# Mutating a minibinder against NrdH-redoxin

Target, NrdH-redoxin from Actinomycetota: MAPDTPTLTVYCRPWCPDCRRALAWLDEHDIAYVEVDVDADPDARNRAASHNLGALHTPTFELGDDVCIDFRPERLKELLGL

Starting minibinder, 67 residues: MTIIARMNARHQGRRVTVYLTNRGELYYVADRPFESDAEMRAFRAWLARDFPDLYRRGGGRLRPLHQ

In silico complex, binder last:
Amino acid sequence: MAPDTPTLTVYCRPWCPDCRRALAWLDEHDIAYVEVDVDADPDARNRAASHNLGALHTPTFELGDDVCIDFRPERLKELLGL
Amino acid sequence: MTIIARMNARHQGRRVTVYLTNRGELYYVADRPFESDAEMRAFRAWLARDFPDLYRRGGGRLRPLHQ
Repeated sequence: MAPDTPTLTVYCRPWCPDCRRALAWLDEHDIAYVEVDVDADPDARNRAASHNLGALHTPTFELGDDVCIDFRPERLKELLGL
Repeated sequence: MTIIARMNARHQGRRVTVYLTNRGELYYVADRPFESDAEMRAFRAWLARDFPDLYRRGGGRLRPLHQ
């Protein structure tokens, strides 16, 4: 069976201060992630907004079926089993 | 070229960044050069295993980000 481990995806805009804090936090904790630019990828923008009733918040984190809207370190630790 | 996604991770002691462009191209930067074909194959296999959507969107080809 191919690995089922989900990838942590972070939906961001360039120069968003909360996104910069979130990515620095992930880097500090050696957490692997994929940052997706919602301004450059309309499908990603729509997917990020779908998690919040059509309202786009950045950063938005996606890990499998789990979602974290905005940068919330305690929620992220819970999702990541930290 | 427009970068639409960026992956950051530590792989076997290297910091790696992989960029996906809007043309479906993957480029990588590593903080230390890969020193053998075996290391490069391991990196590619890990990327395909742990980041499959990114790898698929890039057509399974990796290029170093520099000329």

The site centres on the target strand running from Y33 to D37. The binder lays its first strand alongside it, with backbone hydrogen bonds from I4, R6 and N8 to target D37, E35 and Y33, respectively. Binder M7 and F51 cover target V34, while binder R10 and R57 form salt bridges with target D30 and D41.

All structures and binding outcomes here come from computation, not from measurement. Each trial mutates the template, meaning the best design so far, and is compared with it. Residues belong to the binder unless marked as the target's.

## The surface around target Y33 and T7

Trial 1 is N8T + Q12R. Besides pairing backbones with target Y33, N8 rests against it and makes a further hydrogen bond to it, whereas Q12 sits in a loop with no lasting target contact. The variant ranks lower and is dropped. T8 keeps the pairing and packing but loses the extra hydrogen bond, and R12 finds no partner. The lost bond is a plausible cause, although the two mutations are not separated.

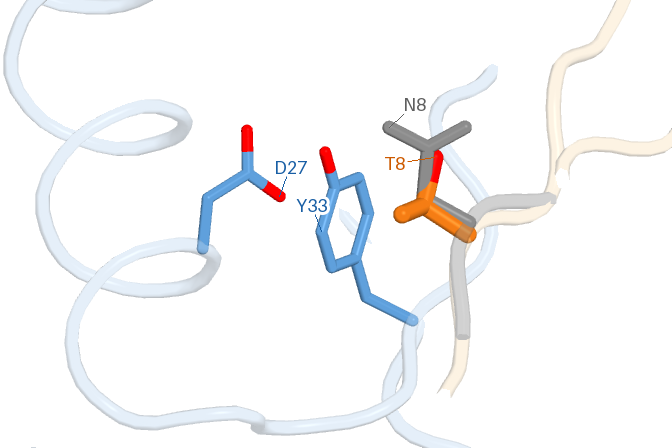
N8T near target D27 and Y33, with the old side chain in gray, the new one in orange and target residues in blue. The close-ups each come from a single predicted structure, whose polar contacts are dashed; the text follows the consensus of the predictions, so the two can differ.

Trial 2 makes D50N in the first helix, where D50 has a backbone hydrogen bond to target T7. It underperforms in silico, so the starting design remains the template. The bond survives, and F51 gains contact with target Y33. These contacts do not explain the decline.

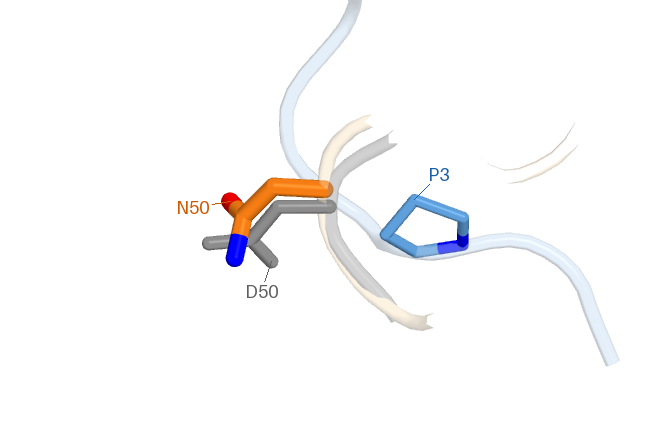
D50N, shown with target P3.

Trial 3, F51M, replaces a loop phenylalanine lying against target T7 and V34. The mutation is predicted to weaken binding greatly and is not kept. No reliable model of the complex emerges. A flexible methionine may cover this patch less well than the broad, rigid ring while offering nothing in exchange.

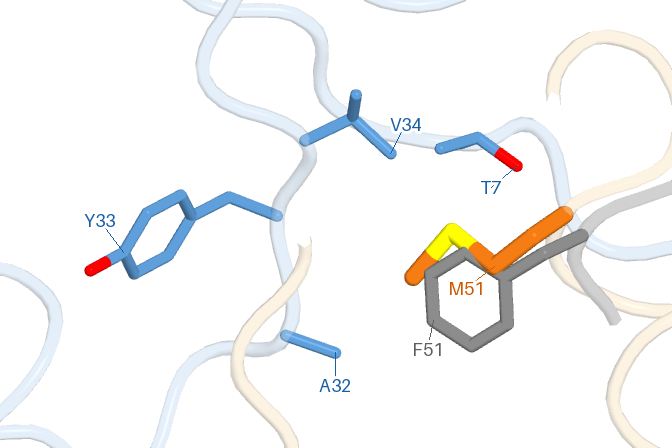
F51M beside target T7, A32, Y33 and V34.

## Around target D30 and A32

Trial 4 combines A9G + D50N + Y55W. A9, in the first strand, touches target A32, D50 has its backbone bond to target T7, and Y55, in the second helix, has no persistent contact. The combination outperforms the template in silico and replaces it. G9 only grazes target A32, N50 keeps the bond, W55 stays out of the interface, and A5 now meets target V36. Since D50N alone ranks lower, the gain probably involves one or both of its companions, perhaps by letting the strand settle differently.

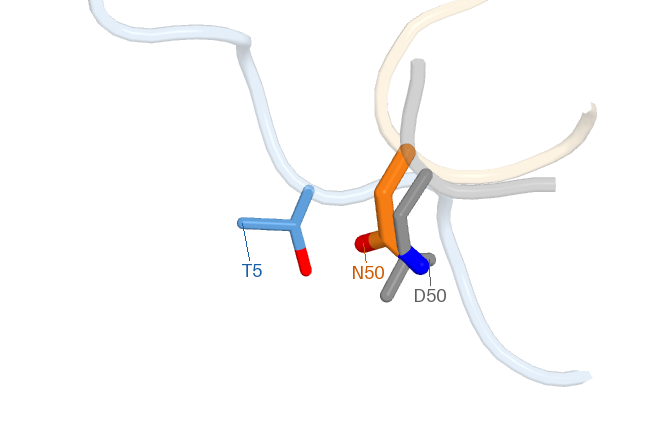
D50N, shown with target T5.

Trial 5 introduces R10P at the far end of the first strand, where R10 forms a salt bridge with target D30. This design ranks higher and becomes the template. P10 nestles against target D30 and A32. Proline restricts the backbone and offers a compact nonpolar ring, which may be worth more here than a charge pair on a long, mobile side chain.

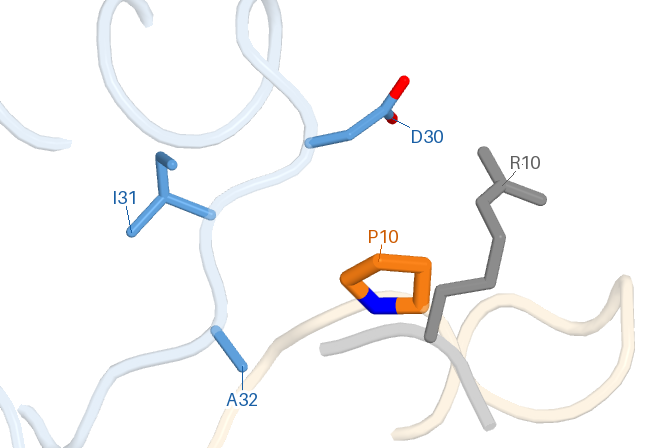
R10P next to target D30, I31 and A32.

Trial 6 is P10V + W46Y. P10 contacts target D30 and A32, while W46, in the first helix, has no stable target partner. The pair underperforms by a wide margin in silico and is discarded. V10 retains only the contact with target D30, Y46 brushes target A32, and R15 loses a salt bridge with target D27. This fits a useful role for the proline ring, but shrinking W46 could also disturb the binder's own packing.

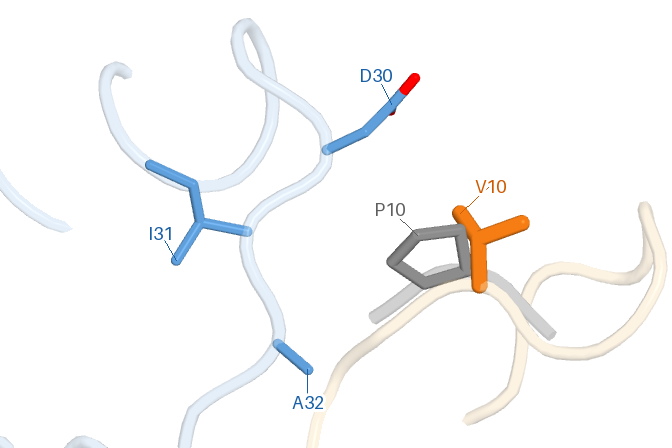
P10V next to target D30, I31 and A32.

## The side chains on and near target V34

Trial 7 changes the first strand with I4H + A5I + M7H. I4 pairs with the backbone of target D37 and touches target A40, A5 meets target V36, and M7 lies on target V34. Predicted binding is much weaker, and the template stands. The variant cannot be placed on the target with confidence. Polar histidines may suit these nonpolar contacts poorly, or isoleucine may crowd position 5, but the trial cannot apportion the blame.

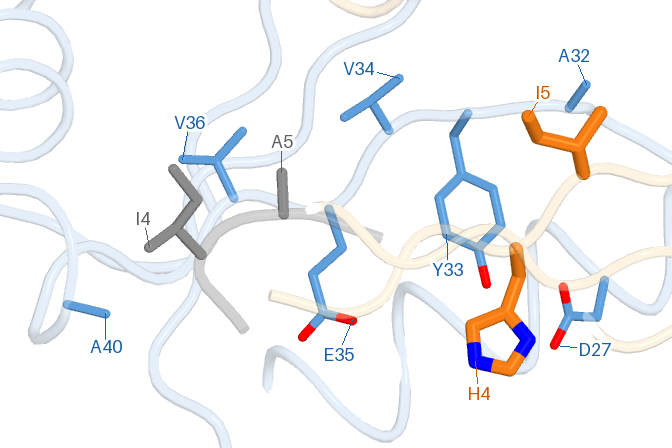
I4H and A5I, with the variant laid onto the earlier design's pose, near target residues including V34, E35, V36 and A40.

In trial 8, M7W + R15N alters both the methionine over target V34 and a second-strand arginine that bridges to target D27 and D30. The result ranks far lower and is set aside. Its binding position is too uncertain for contacts to be read. Either the bulk of tryptophan or the loss of a positive charge beside two acids could be responsible.

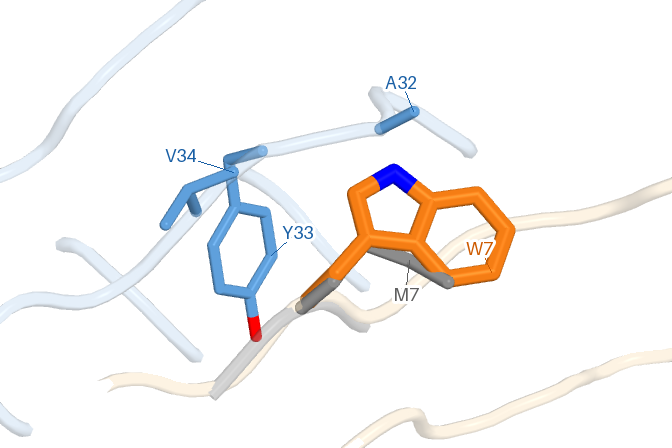
M7W beside target A32, Y33 and V34.

Trial 9, F51R, exchanges the ring that covers target T7 and V34 for a charged side chain. The ranking is essentially unchanged, and the template keeps F51. R51 still leans on target V34 and adds a hydrogen bond to target T9, and L54 also reaches target V34. Meanwhile, the R15 bridge to target D27 and the N50 bond to target T7 disappear. Gains and losses appear to cancel. Arginine's polar tip may supply a compensation that methionine lacks.

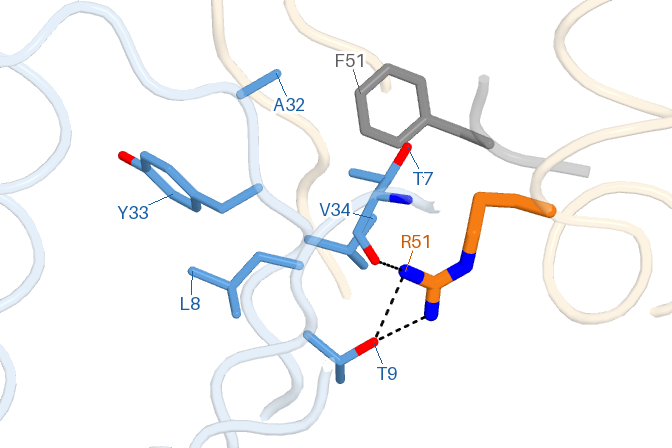
F51R among target T7, L8, T9, A32, Y33 and V34.

Trial 10 applies G9Y + R15K + F51M. G9 lightly touches target I31 and A32, R15 pairs with target D27 and D30, and F51 covers target T7 and V34. The variant underperforms severely in silico and is not carried forward. It yields no dependable bound structure. F51M is already very costly alone in the starting design, so little can be concluded about the other two mutations.

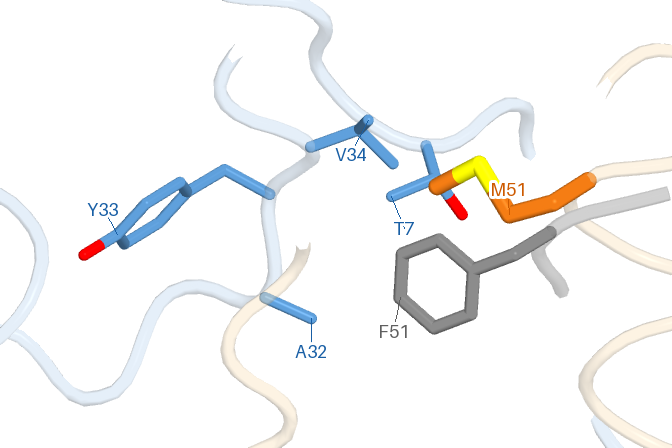
F51M with target T7, A32, Y33 and V34.

Trial 11 tests M7F, at the first-strand position resting on target V34. Predicted binding stays about level, and M7 is retained. F7 touches both target V34 and A32. The position seems to accept another hydrophobic side chain of moderate size, though the wider contact brings no evident benefit.

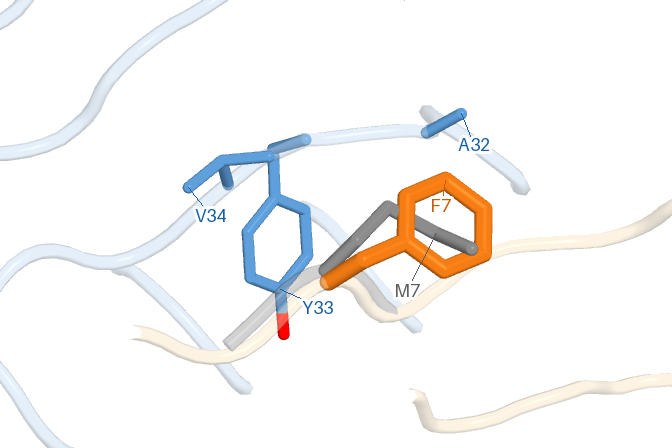
M7F beside target A32, Y33 and V34.

## Target E35 and the edges of the site

Trial 12 is R6D + R49N. R6 holds target E35 through both backbone pairing and a salt bridge, whereas R49, in the first helix, makes no regular target contact. The design ranks far below the template and is dropped. The binder adopts a different pose, in which neither D6 nor N49 holds on to the target. Repulsion between D6 and target E35 is the likeliest explanation, although R6D is not tested alone.

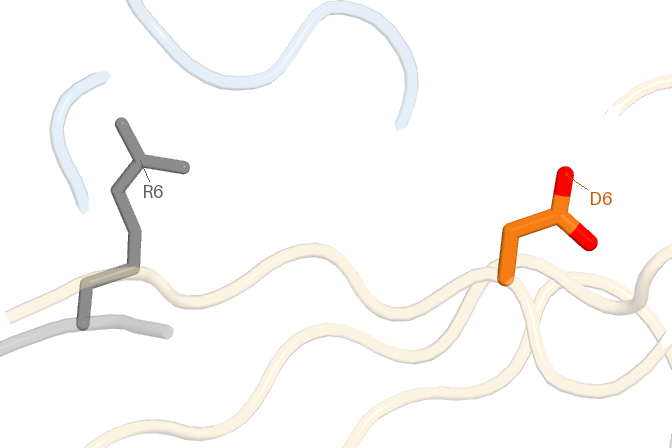
R6D, with the old binder laid onto the new pose and no target residue close enough to draw.

Trial 13 makes G9W, where glycine just skims target I31 and A32. This is predicted to weaken binding sharply, so G9 stays. No trustworthy pose is found. The strand probably runs too close to the target to accommodate an indole ring, a reading that also fits the tyrosine variant in trial 10.

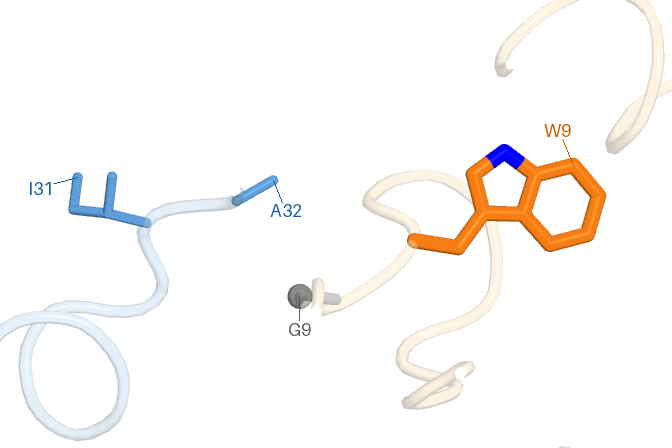
G9W, with the variant laid onto the earlier design's pose, next to target I31 and A32.

Trial 14, R49S, shortens a first-helix residue with no sustained target contact. It performs much like the template in silico and is not adopted. S49 makes no lasting contact either. The arginine looks dispensable, which points further toward R6D as the main problem in trial 12.

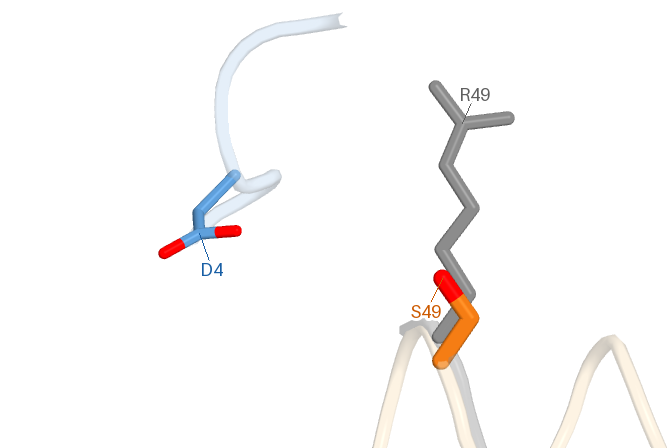
R49S, shown with target D4.

Trial 15 pairs N22R + D53E, in a loop and the second helix, respectively. Neither original residue engages the target consistently. The pair is predicted to strengthen binding, and both mutations enter the template. R22 donates a hydrogen bond to the backbone of target A40, while E53 remains outside the interface. R6 now also lies near the like charge of target R20. Arginine's longer reach at position 22 is the most visible explanation for the gain, though D53E may contribute.

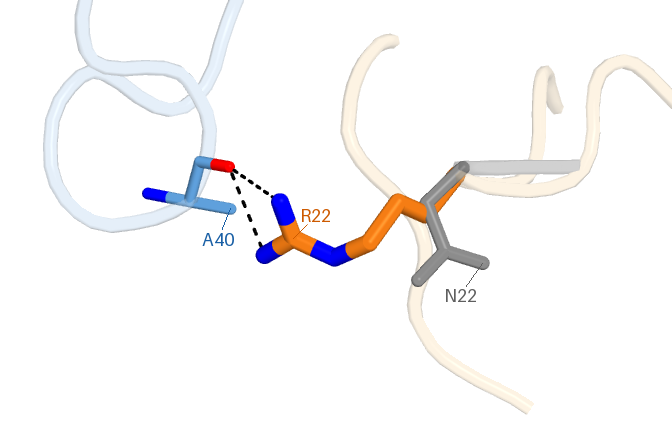
N22R beside target A40.

Trial 16 is R6N. R6 sits near target R20 and has both a backbone bond and a salt bridge with target E35. The mutant ranks much lower, leaving the template unchanged. N6 preserves the backbone pairing but replaces the salt bridge with a hydrogen bond to target E35. The charge pair apparently matters more than any relief from repulsion by target R20.

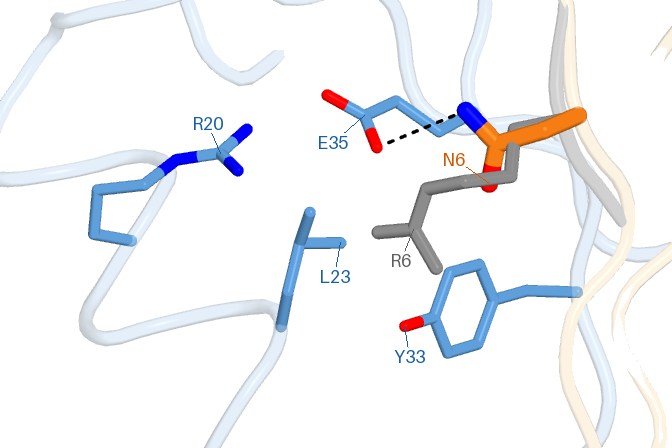
R6N among target R20, L23, Y33 and E35.

Trial 17 combines R6K + N8T + F51S. R6 bridges to target E35, N8 hydrogen-bonds to target D27 and Y33, and F51 lies across target T7, Y33 and V34. The combination underperforms heavily in silico and is discarded. K6 keeps the salt bridge, and N50 gains a hydrogen bond to target T7. However, T8 retains only its backbone pairing and packing with target Y33, and S51 scarcely reaches target T7 and V34. The losses at positions 8 and 51 are therefore likelier causes than the lysine.

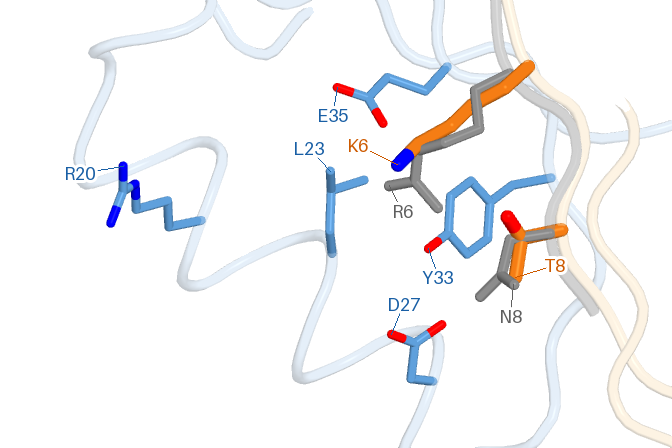
N8T and R6K with target R20, L23, D27, Y33 and E35.

## The whole interface

The best design is the template from trial 15, carrying A9G + R10P + N22R + D50N + D53E + Y55W. It ranks far higher than the starting design, and its interface is predicted with confidence.

Final sequence: MTIIARMNGPHQGRRVTVYLTRRGELYYVADRPFESDAEMRAFRAWLARNFPELWRRGGGRLRPLHQ

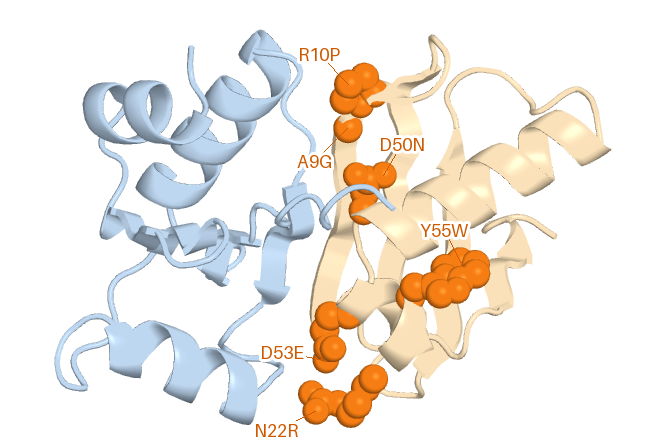
The final complex, with the target in pale blue, the binder in pale orange and side chains that differ from the start as orange spheres.

The predictions favor a binder strand that pairs with target Y33, E35 and D37 through positions 8, 6 and 4. Position 6 does best with a positive side chain facing target E35. Asparagine at 8 offers hydrogen bonds that threonine lacks, although that swap is only tested alongside others. Nonpolar residues at 4, 5 and 7 match target A40, V36 and V34, with methionine and phenylalanine about equal at 7. The strand does best ending in a small residue at 9 and proline at 10.

Around the strand, the models favor phenylalanine at 51 over target T7 and V34, with arginine a comparable alternative. In the best design, arginines at 15 and 57 meet target D30 and D41, and another at 22 reaches the backbone of target A40. The predictions argue most directly against removing the positive charge at 6, adding great bulk at 9 and placing methionine at 51. Combined mutations also cast doubt on histidines at 4 and 7, valine at 10 and serine at 51.